# Side-chain recognition between a minibinder and an FAD-dependent oxidoreductase

The target was an FAD-dependent oxidoreductase.

Target sequence: MKRAKIKTLKQTAKNGLFSLVFENEDYSEFEKFILKFRDEADAVKDLNIILSYIEQMINGAGFLERYFRPEGKMKDNVCALPVVSGKLRLYCLRLSDSVLIAGGGGRKNTKTYDEDTNLNGYVISLQKLESLIQVEVKKGNIVIESGMIEGADDKIFEL

Starting binder sequence: MKKKIKKEDLYKVPEELAEEMIKDEDLTDEEILERTSDYYKKRGYDPKKDGHEFVIKLFAKLAKKEKRLKRKK

Predicted complex (target, then binder):
Amino acid sequence: MKRAKIKTLKQTAKNGLFSLVFENEDYSEFEKFILKFRDEADAVKDLNIILSYIEQMINGAGFLERYFRPEGKMKDNVCALPVVSGKLRLYCLRLSDSVLIAGGGGRKNTKTYDEDTNLNGYVISLQKLESLIQVEVKKGNIVIESGMIEGADDKIFEL
Amino acid sequence: MKKKIKKEDLYKVPEELAEEMIKDEDLTDEEILERTSDYYKKRGYDPKKDGHEFVIKLFAKLAKKEKRLKRKK
């Protein structure tokens, strides 16, 4: 298991974007995704598409379900960007229309078992995170309201 | 006249901007955005009018952090 904290990336009056910072790492999963692909000529356009979706959602109506691909089993909130065709997938947890946790991601080249296994790992980690968050919500220790995850700032999640 | 910033280059932060920002270790997110926006405005791209303020700030923060981490090694 790895220990992680939730990091706020951007907060507007309505919407909040977050990501995960694992213990002993300098960058969140969202930042690692960007750093990996920003200098790859065959992927940077797909990266920019994902970033443009996120910017529109943060500054607009929020992280509405129609902007994402469903990636988990039925009845969970793990999903991916972009909804359109492309080379990259960024896996996310939609806690509400106003709260998005950006996880990790990679190339969608799905013809290799090892690459599919790595992408499935991001989905599993976000599914575990959702379960842990909901336990704390039931206890009253975390409140998800508007664009905020109240009570999560110092919480360590074992994923 | 300074080189204009194209939309396709928004995910790259110029080295000179990153070098300038690491001189102030305590820059807030707002100050990073302000300095980055001023840099881009002088080069023909106004983030408030042309969009992408989140992207521009994010890449500027990443560039500053990368340089800070390299100096600590």

Binding was never measured; every structure and outcome described here is a computed prediction.

## 1. H52→K and V55→T

The binder carrying H52→K and V55→T was predicted to outperform the starting sequence in binding the target. Both positions lay near the beginning of the binder's third helix. H52 had made a backbone hydrogen bond to target E55, whereas K52 hydrogen-bonded to target S52. V55 had only grazed target L51 and E55, but T55 bonded to that glutamate through both backbone and side chain. Elsewhere, binder Y11 gained contact with target R38.

Threonine offers a hydroxyl in about the space of a valine, which plausibly suited the neighbouring carboxylate, although the gain could not be assigned to either substitution alone. This mutant became the parent sequence.

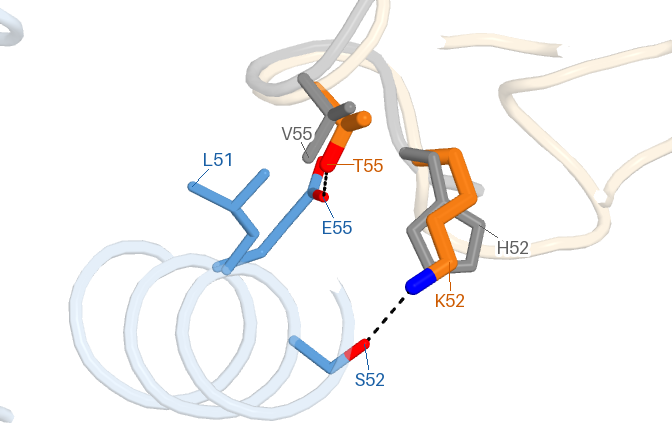
H52→K and V55→T beside target L51, S52 and E55, with old side chains in gray, new ones in orange and target residues in blue. The close-ups each come from a single predicted structure, whose polar contacts are dashed; the text follows the consensus of the predictions, so the two can differ.

## 2. F54→K

The F54→K mutant's predicted affinity for the target fell sharply. In the parent sequence, F54 reached from the third helix to target K10, L17, F30 and E55. With lysine there, no reliable binding arrangement emerged. A positive charge was probably ill suited to a largely nonpolar site already bordered by a lysine. F54 was retained.

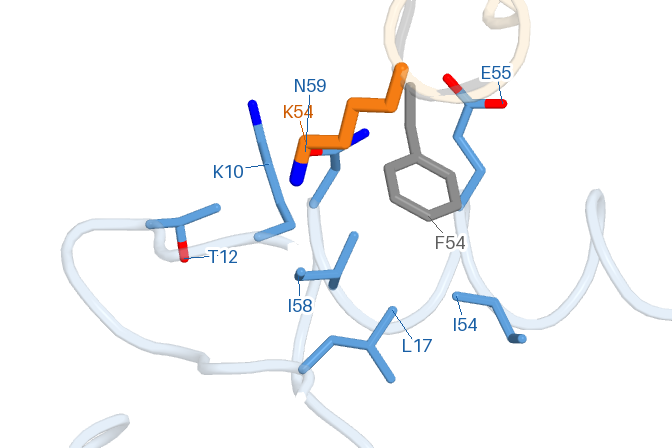
F54→K laid onto the parent pose, with target K10, T12, L17, I54, E55, I58 and N59.

## 3. K52→A and E53→D

For K52→A with E53→D, the prediction was much weaker binding. Alanine gave up the hydrogen bond to target S52 and made only glancing contact with target E55, while binder D53 kept the backbone hydrogen bond to that glutamate. Losing the lysine's bond may have contributed, but aspartate also generally favours helices less than glutamate does, and the effects could not be separated. Neither substitution was kept.

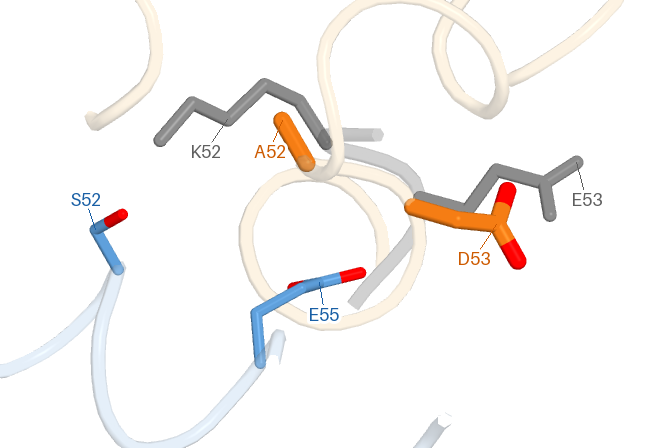
K52→A and E53→D beside target S52 and E55.

## 4. L62→Y

The binder carrying L62→Y was predicted to bind far less well than the parent sequence. L62, midway along the third helix, had rested against target Y27, E31 and I34. The mutant could not be placed on the target with confidence, so its contacts were unknown. A larger, rigid ring with a polar tip may have fitted poorly in the space used by leucine. L62 stayed.

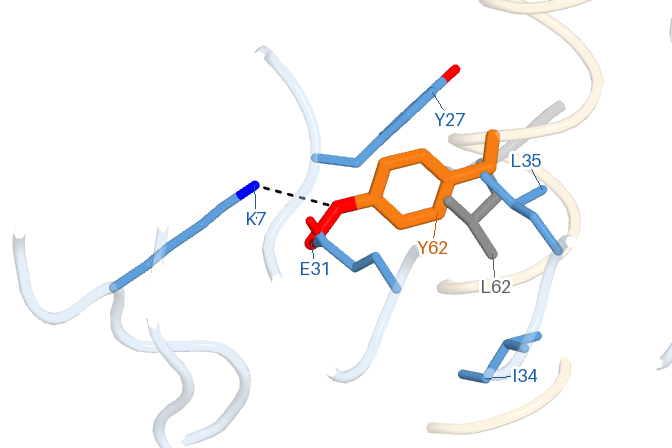
L62→Y among target K7, Y27, E31, I34 and L35.

## 5. L58→F

The L58→F mutant's computed affinity was roughly maintained. Phenylalanine preserved the leucine's contacts with F30 and I34 on a target helix and added target E31, while binder L62 gained contact with target L35. This part of the interface apparently had room for a larger hydrophobic group, but the added contacts brought no clear benefit. The parent sequence was unchanged.

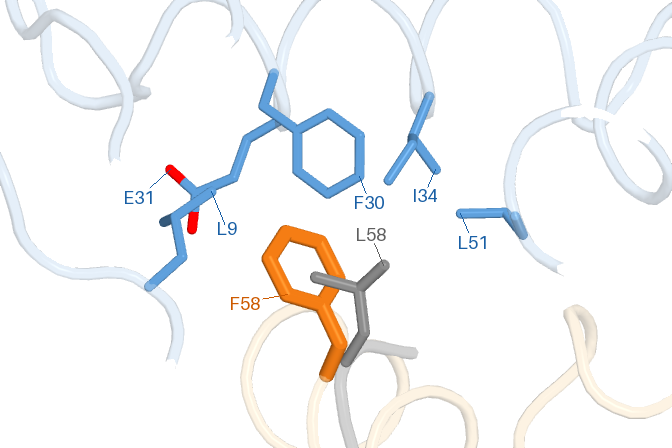
L58→F among target L9, F30, E31, I34 and L51.

## 6. F54→L

For F54→L, the predicted effect was reduced binding. Leucine kept the contact with target K10 and the backbone hydrogen bond to target E55, but its side chain no longer lay against target L17, F30 or E55. Elsewhere, binder L69 lost target D26, binder L62 gained target L35, and binder K57 and K65 were no longer close to the like charges of target K10 and K7.

Leucine was less damaging than lysine had been, suggesting that nonpolar character helped but that the site also favoured the reach of the phenyl ring. The substitution was dropped.

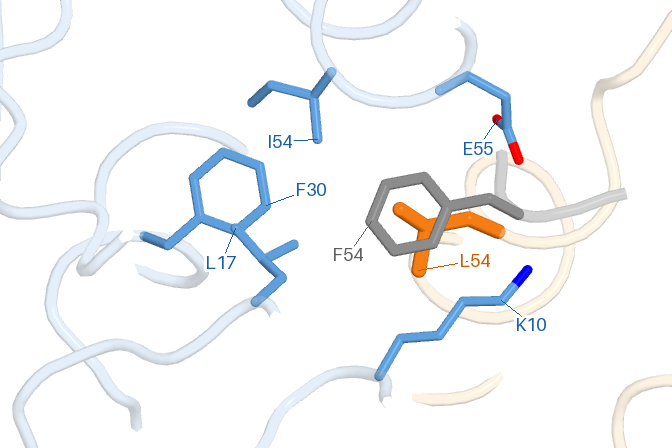
F54→L among target K10, L17, F30, I54 and E55.

## 7. E66→F

With E66→F, the binder was predicted to fall far short of the parent sequence in binding the target. E66, in the later part of the third helix, had formed a salt bridge with target R38 and leaned against target L35. The mutant yielded no dependable model of the complex. Phenylalanine could in principle meet a leucine, but it could not replace the charge pair, a likely reason for the decline. E66 was retained.

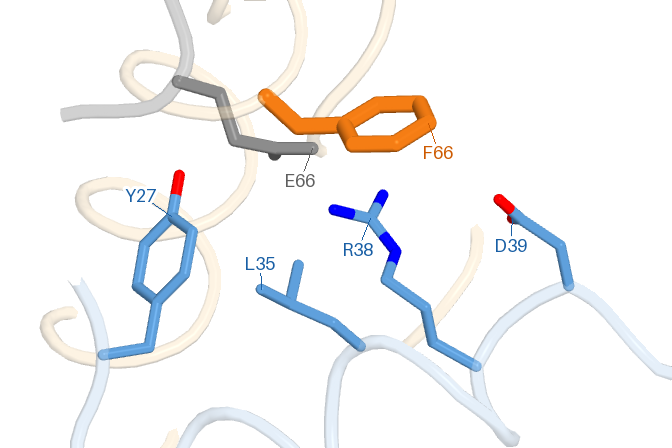
E66→F near target Y27, L35, R38 and D39.

## 8. E66→W and L69→V

The predicted affinity of the mutant combining E66→W and L69→V decreased greatly. Tryptophan removed the carboxylate that had paired with target R38, and valine shortened a side chain that had touched D26 and Y27 in a target loop. The binder's placement became uncertain. The result agreed with a need for an acid at position 66, although the valine may also have contributed. Both substitutions were discarded.

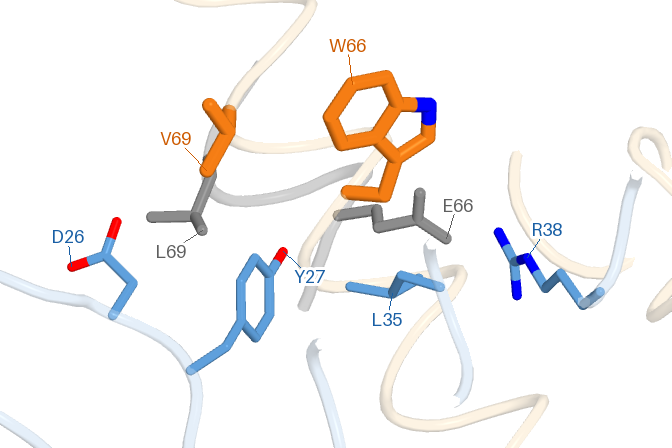
E66→W and L69→V near target D26, Y27, L35 and R38.

## 9. Y11→F and G51→W

For Y11→F with G51→W, the calculation indicated a large loss of binding. Both residues lay in binder loops. Y11 had contacted target R38 and V44, while G51, just before the third helix, had only brushed target E55. No trustworthy bound structure was obtained. Replacing a flexible glycine with tryptophan could have strained the loop or crowded the interface, but a role for the lost tyrosine hydroxyl could not be excluded. The parent sequence stood.

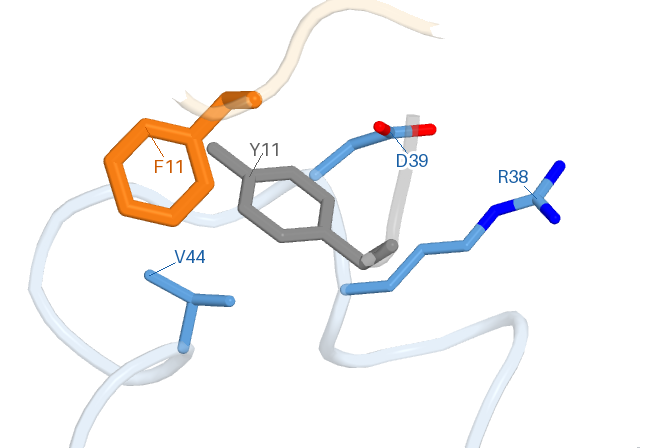
The Y11→F substitution laid onto the parent pose, with target R38, D39 and V44.

## 10. E53→S and F54→S

The binder carrying E53→S and F54→S was predicted to underperform the parent sequence by a wide margin. Both original residues had made backbone hydrogen bonds to target E55, and whether these survived was unclear because the mutant had no well-defined position on the target. Serine was probably too small and polar to replace the ring against target L17 and F30, though the effect of E53→S was not isolated. Neither substitution was carried forward.

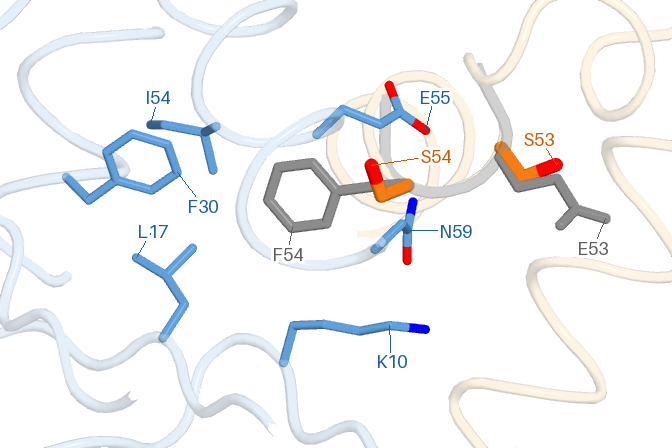
E53→S and F54→S laid onto the parent pose, with target K10, L17, F30, I54, E55 and N59.

## 11. K57→Y and L62→K

The modelled affinity of the mutant with K57→Y and L62→K dropped steeply. Tyrosine removed a positive charge near target K10, while lysine introduced one where leucine had met target Y27, E31 and I34. The resulting complex was too uncertain to interpret. Partly burying a charge may have outweighed any relief from repulsion, or the tyrosine may itself have been unsuitable. The pair was rejected.

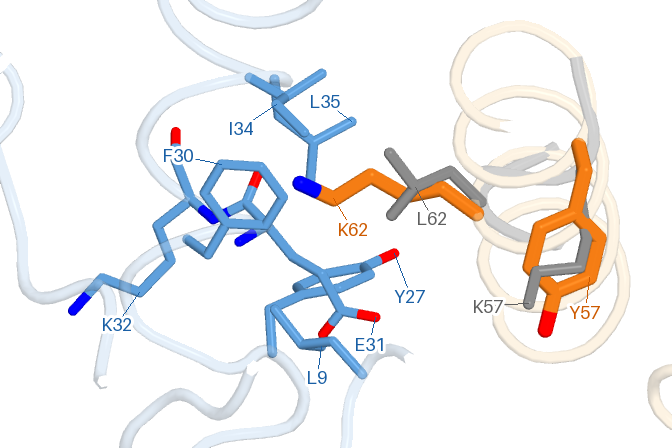
K57→Y and L62→K laid onto the parent pose, with target L9, Y27, F30, E31, K32, I34 and L35.

## 12. F54→Y and L58→V

For F54→Y with L58→V, the prediction was greatly reduced binding. Tyrosine remained against target K10 and E55 and kept its backbone hydrogen bond, but exchanged target L17 and F30 for I54 and I58. Valine lost target F30 and scarcely reached target I34. Binder T55 also lost its side-chain hydrogen bond to target E55, although binder F59 gained contact with target L47.

Thinner hydrophobic packing and the missing hydrogen bond could together explain the decline, but neither substitution could be singled out. Both were set aside.

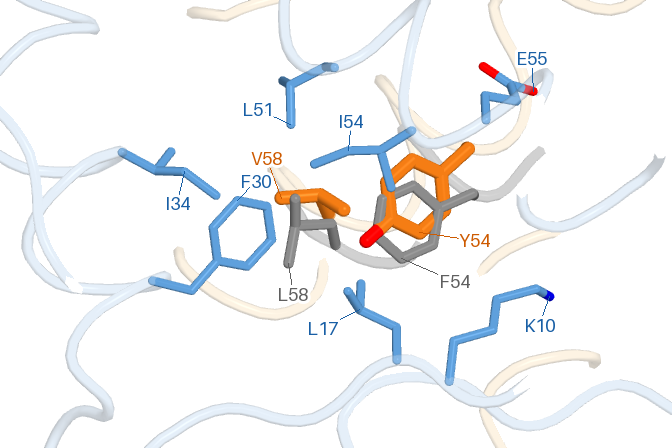
F54→Y and L58→V among target K10, L17, F30, I34, L51, I54 and E55.

## 13. E66→M

The binder carrying E66→M was expected to bind much more weakly than the parent sequence. Methionine resembles glutamate in length and flexibility but cannot form its salt bridge with target R38, and no convincing bound arrangement was found. Since a slender neutral residue fared poorly, as the aromatic ones had, lost charge was a better common explanation than excess bulk. E66 again stayed.

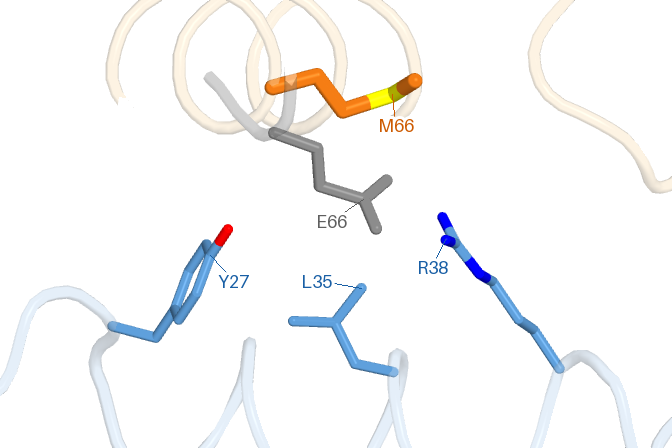
E66→M laid onto the parent pose, with target Y27, L35 and R38.

## 14. K52→Q

The K52→Q mutant's predicted affinity decreased. Glutamine lay against target E55 instead of hydrogen-bonding to target S52, and binder F54 lost its side-chain contact with target E55. A polar group alone seemed insufficient here; lysine's reach, or its positive charge near the glutamate, probably mattered. K52 was retained.

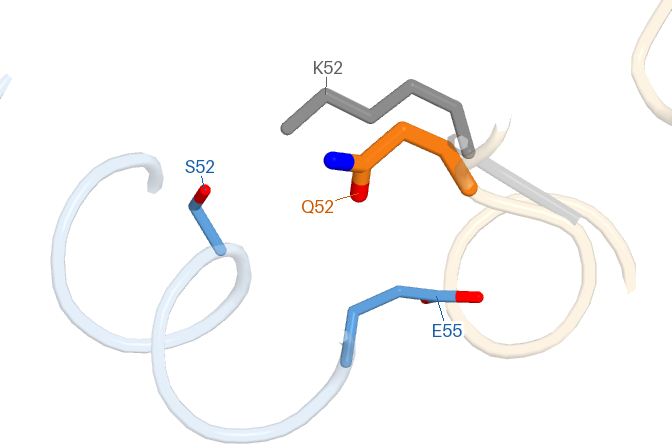
K52→Q beside target S52 and E55.

## 15. I56→V

For I56→V, the predicted effect was enhanced binding. Although position 56 lay in the third helix, neither isoleucine nor valine made a persistent contact with the target, so the contacts did not explain the gain. The mutant became the new parent sequence, adding V56 to K52 and T55.

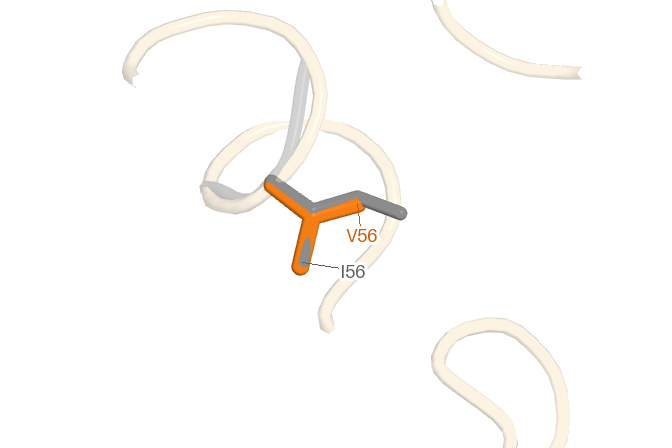
I56→V, with no target residue close enough to be drawn.

## 16. K57→E

The binder carrying K57→E was predicted to outperform the parent sequence in binding the target. K57 had held a positive charge close to K10 on a target strand, whereas E57 formed a salt bridge with it. Binder K52 also gained a salt bridge with target E55. Turning a repulsion into an attraction was the most direct explanation for the improvement. This mutant became the parent sequence.

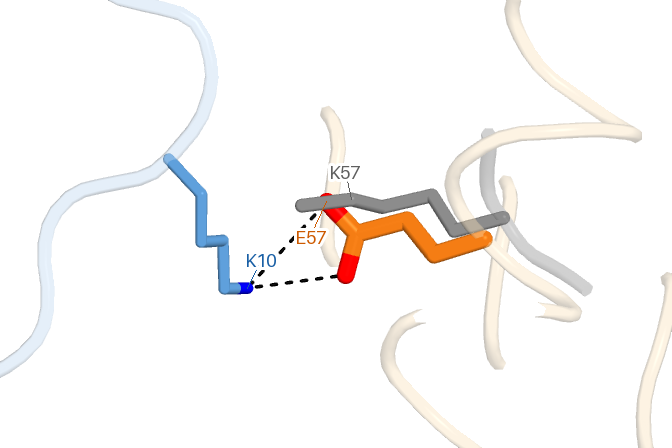
K57→E beside target K10.

## 17. L62→I

The L62→I mutant's predicted affinity was essentially unchanged. Isoleucine kept the leucine's contacts with target E31, I34 and L35 but lost target Y27. Set against the tyrosine result, this suggested that size and aliphatic character mattered more here than exact branching. The substitution was not adopted.

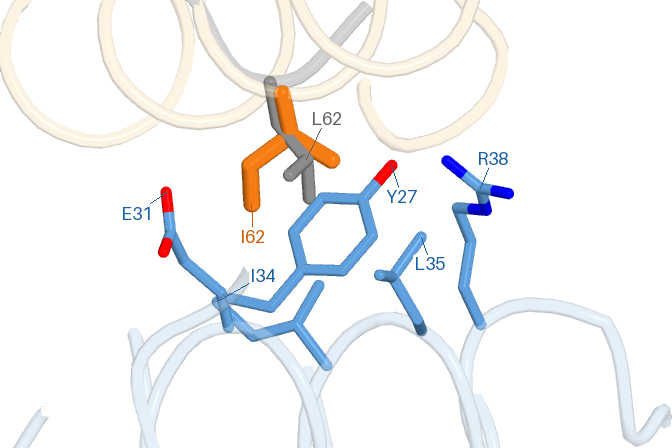
L62→I among target Y27, E31, I34, L35 and R38.

## The resulting design and the target's preferences

The best design was mutant 16, which carried H52→K, V55→T, I56→V and K57→E and was predicted to bind far better than the starting sequence, with a confidently modelled interface.

Final binder sequence: MKKKIKKEDLYKVPEELAEEMIKDEDLTDEEILERTSDYYKKRGYDPKKDGKEFTVELFAKLAKKEKRLKRKK

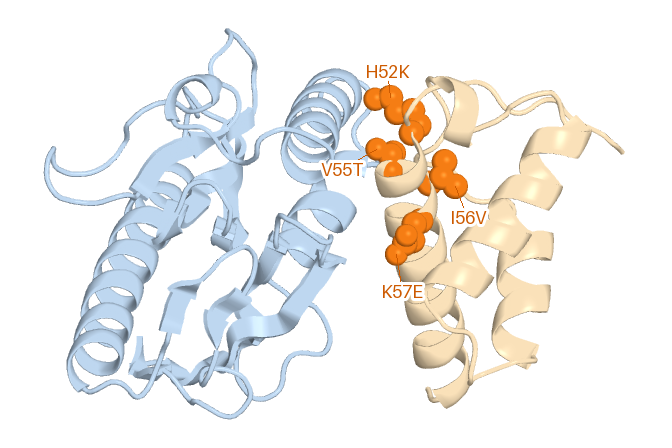
The whole final complex, with the target in pale blue, the binder in pale orange and side chains that differ from the start as orange spheres.

The predictions favoured a binder helix with a hydrophobic face formed by F54, L58, F59 and L62, the last three converging on target I34. Phenylalanine was the best residue tried at position 54, where it finally lay against target K10, L17, I54, E55 and I58. Position 58 accepted leucine or phenylalanine, and position 62 leucine or isoleucine. Binder Y11 and L69 extended the contact surface, but neither was varied alone, and F59 was never varied.

Around this face, the predictions favoured complementary polar groups: lysine at 52 for target S52 and E55, threonine at 55 for target E55, glutamate at 57 for target K10, and glutamate at 66 for target R38. Valine was preferred to isoleucine at 56 for no evident reason. The clearest things to avoid were lysine or a smaller side chain at 54, tyrosine at 62, and neutral replacements for the charged residues at 52 and 66.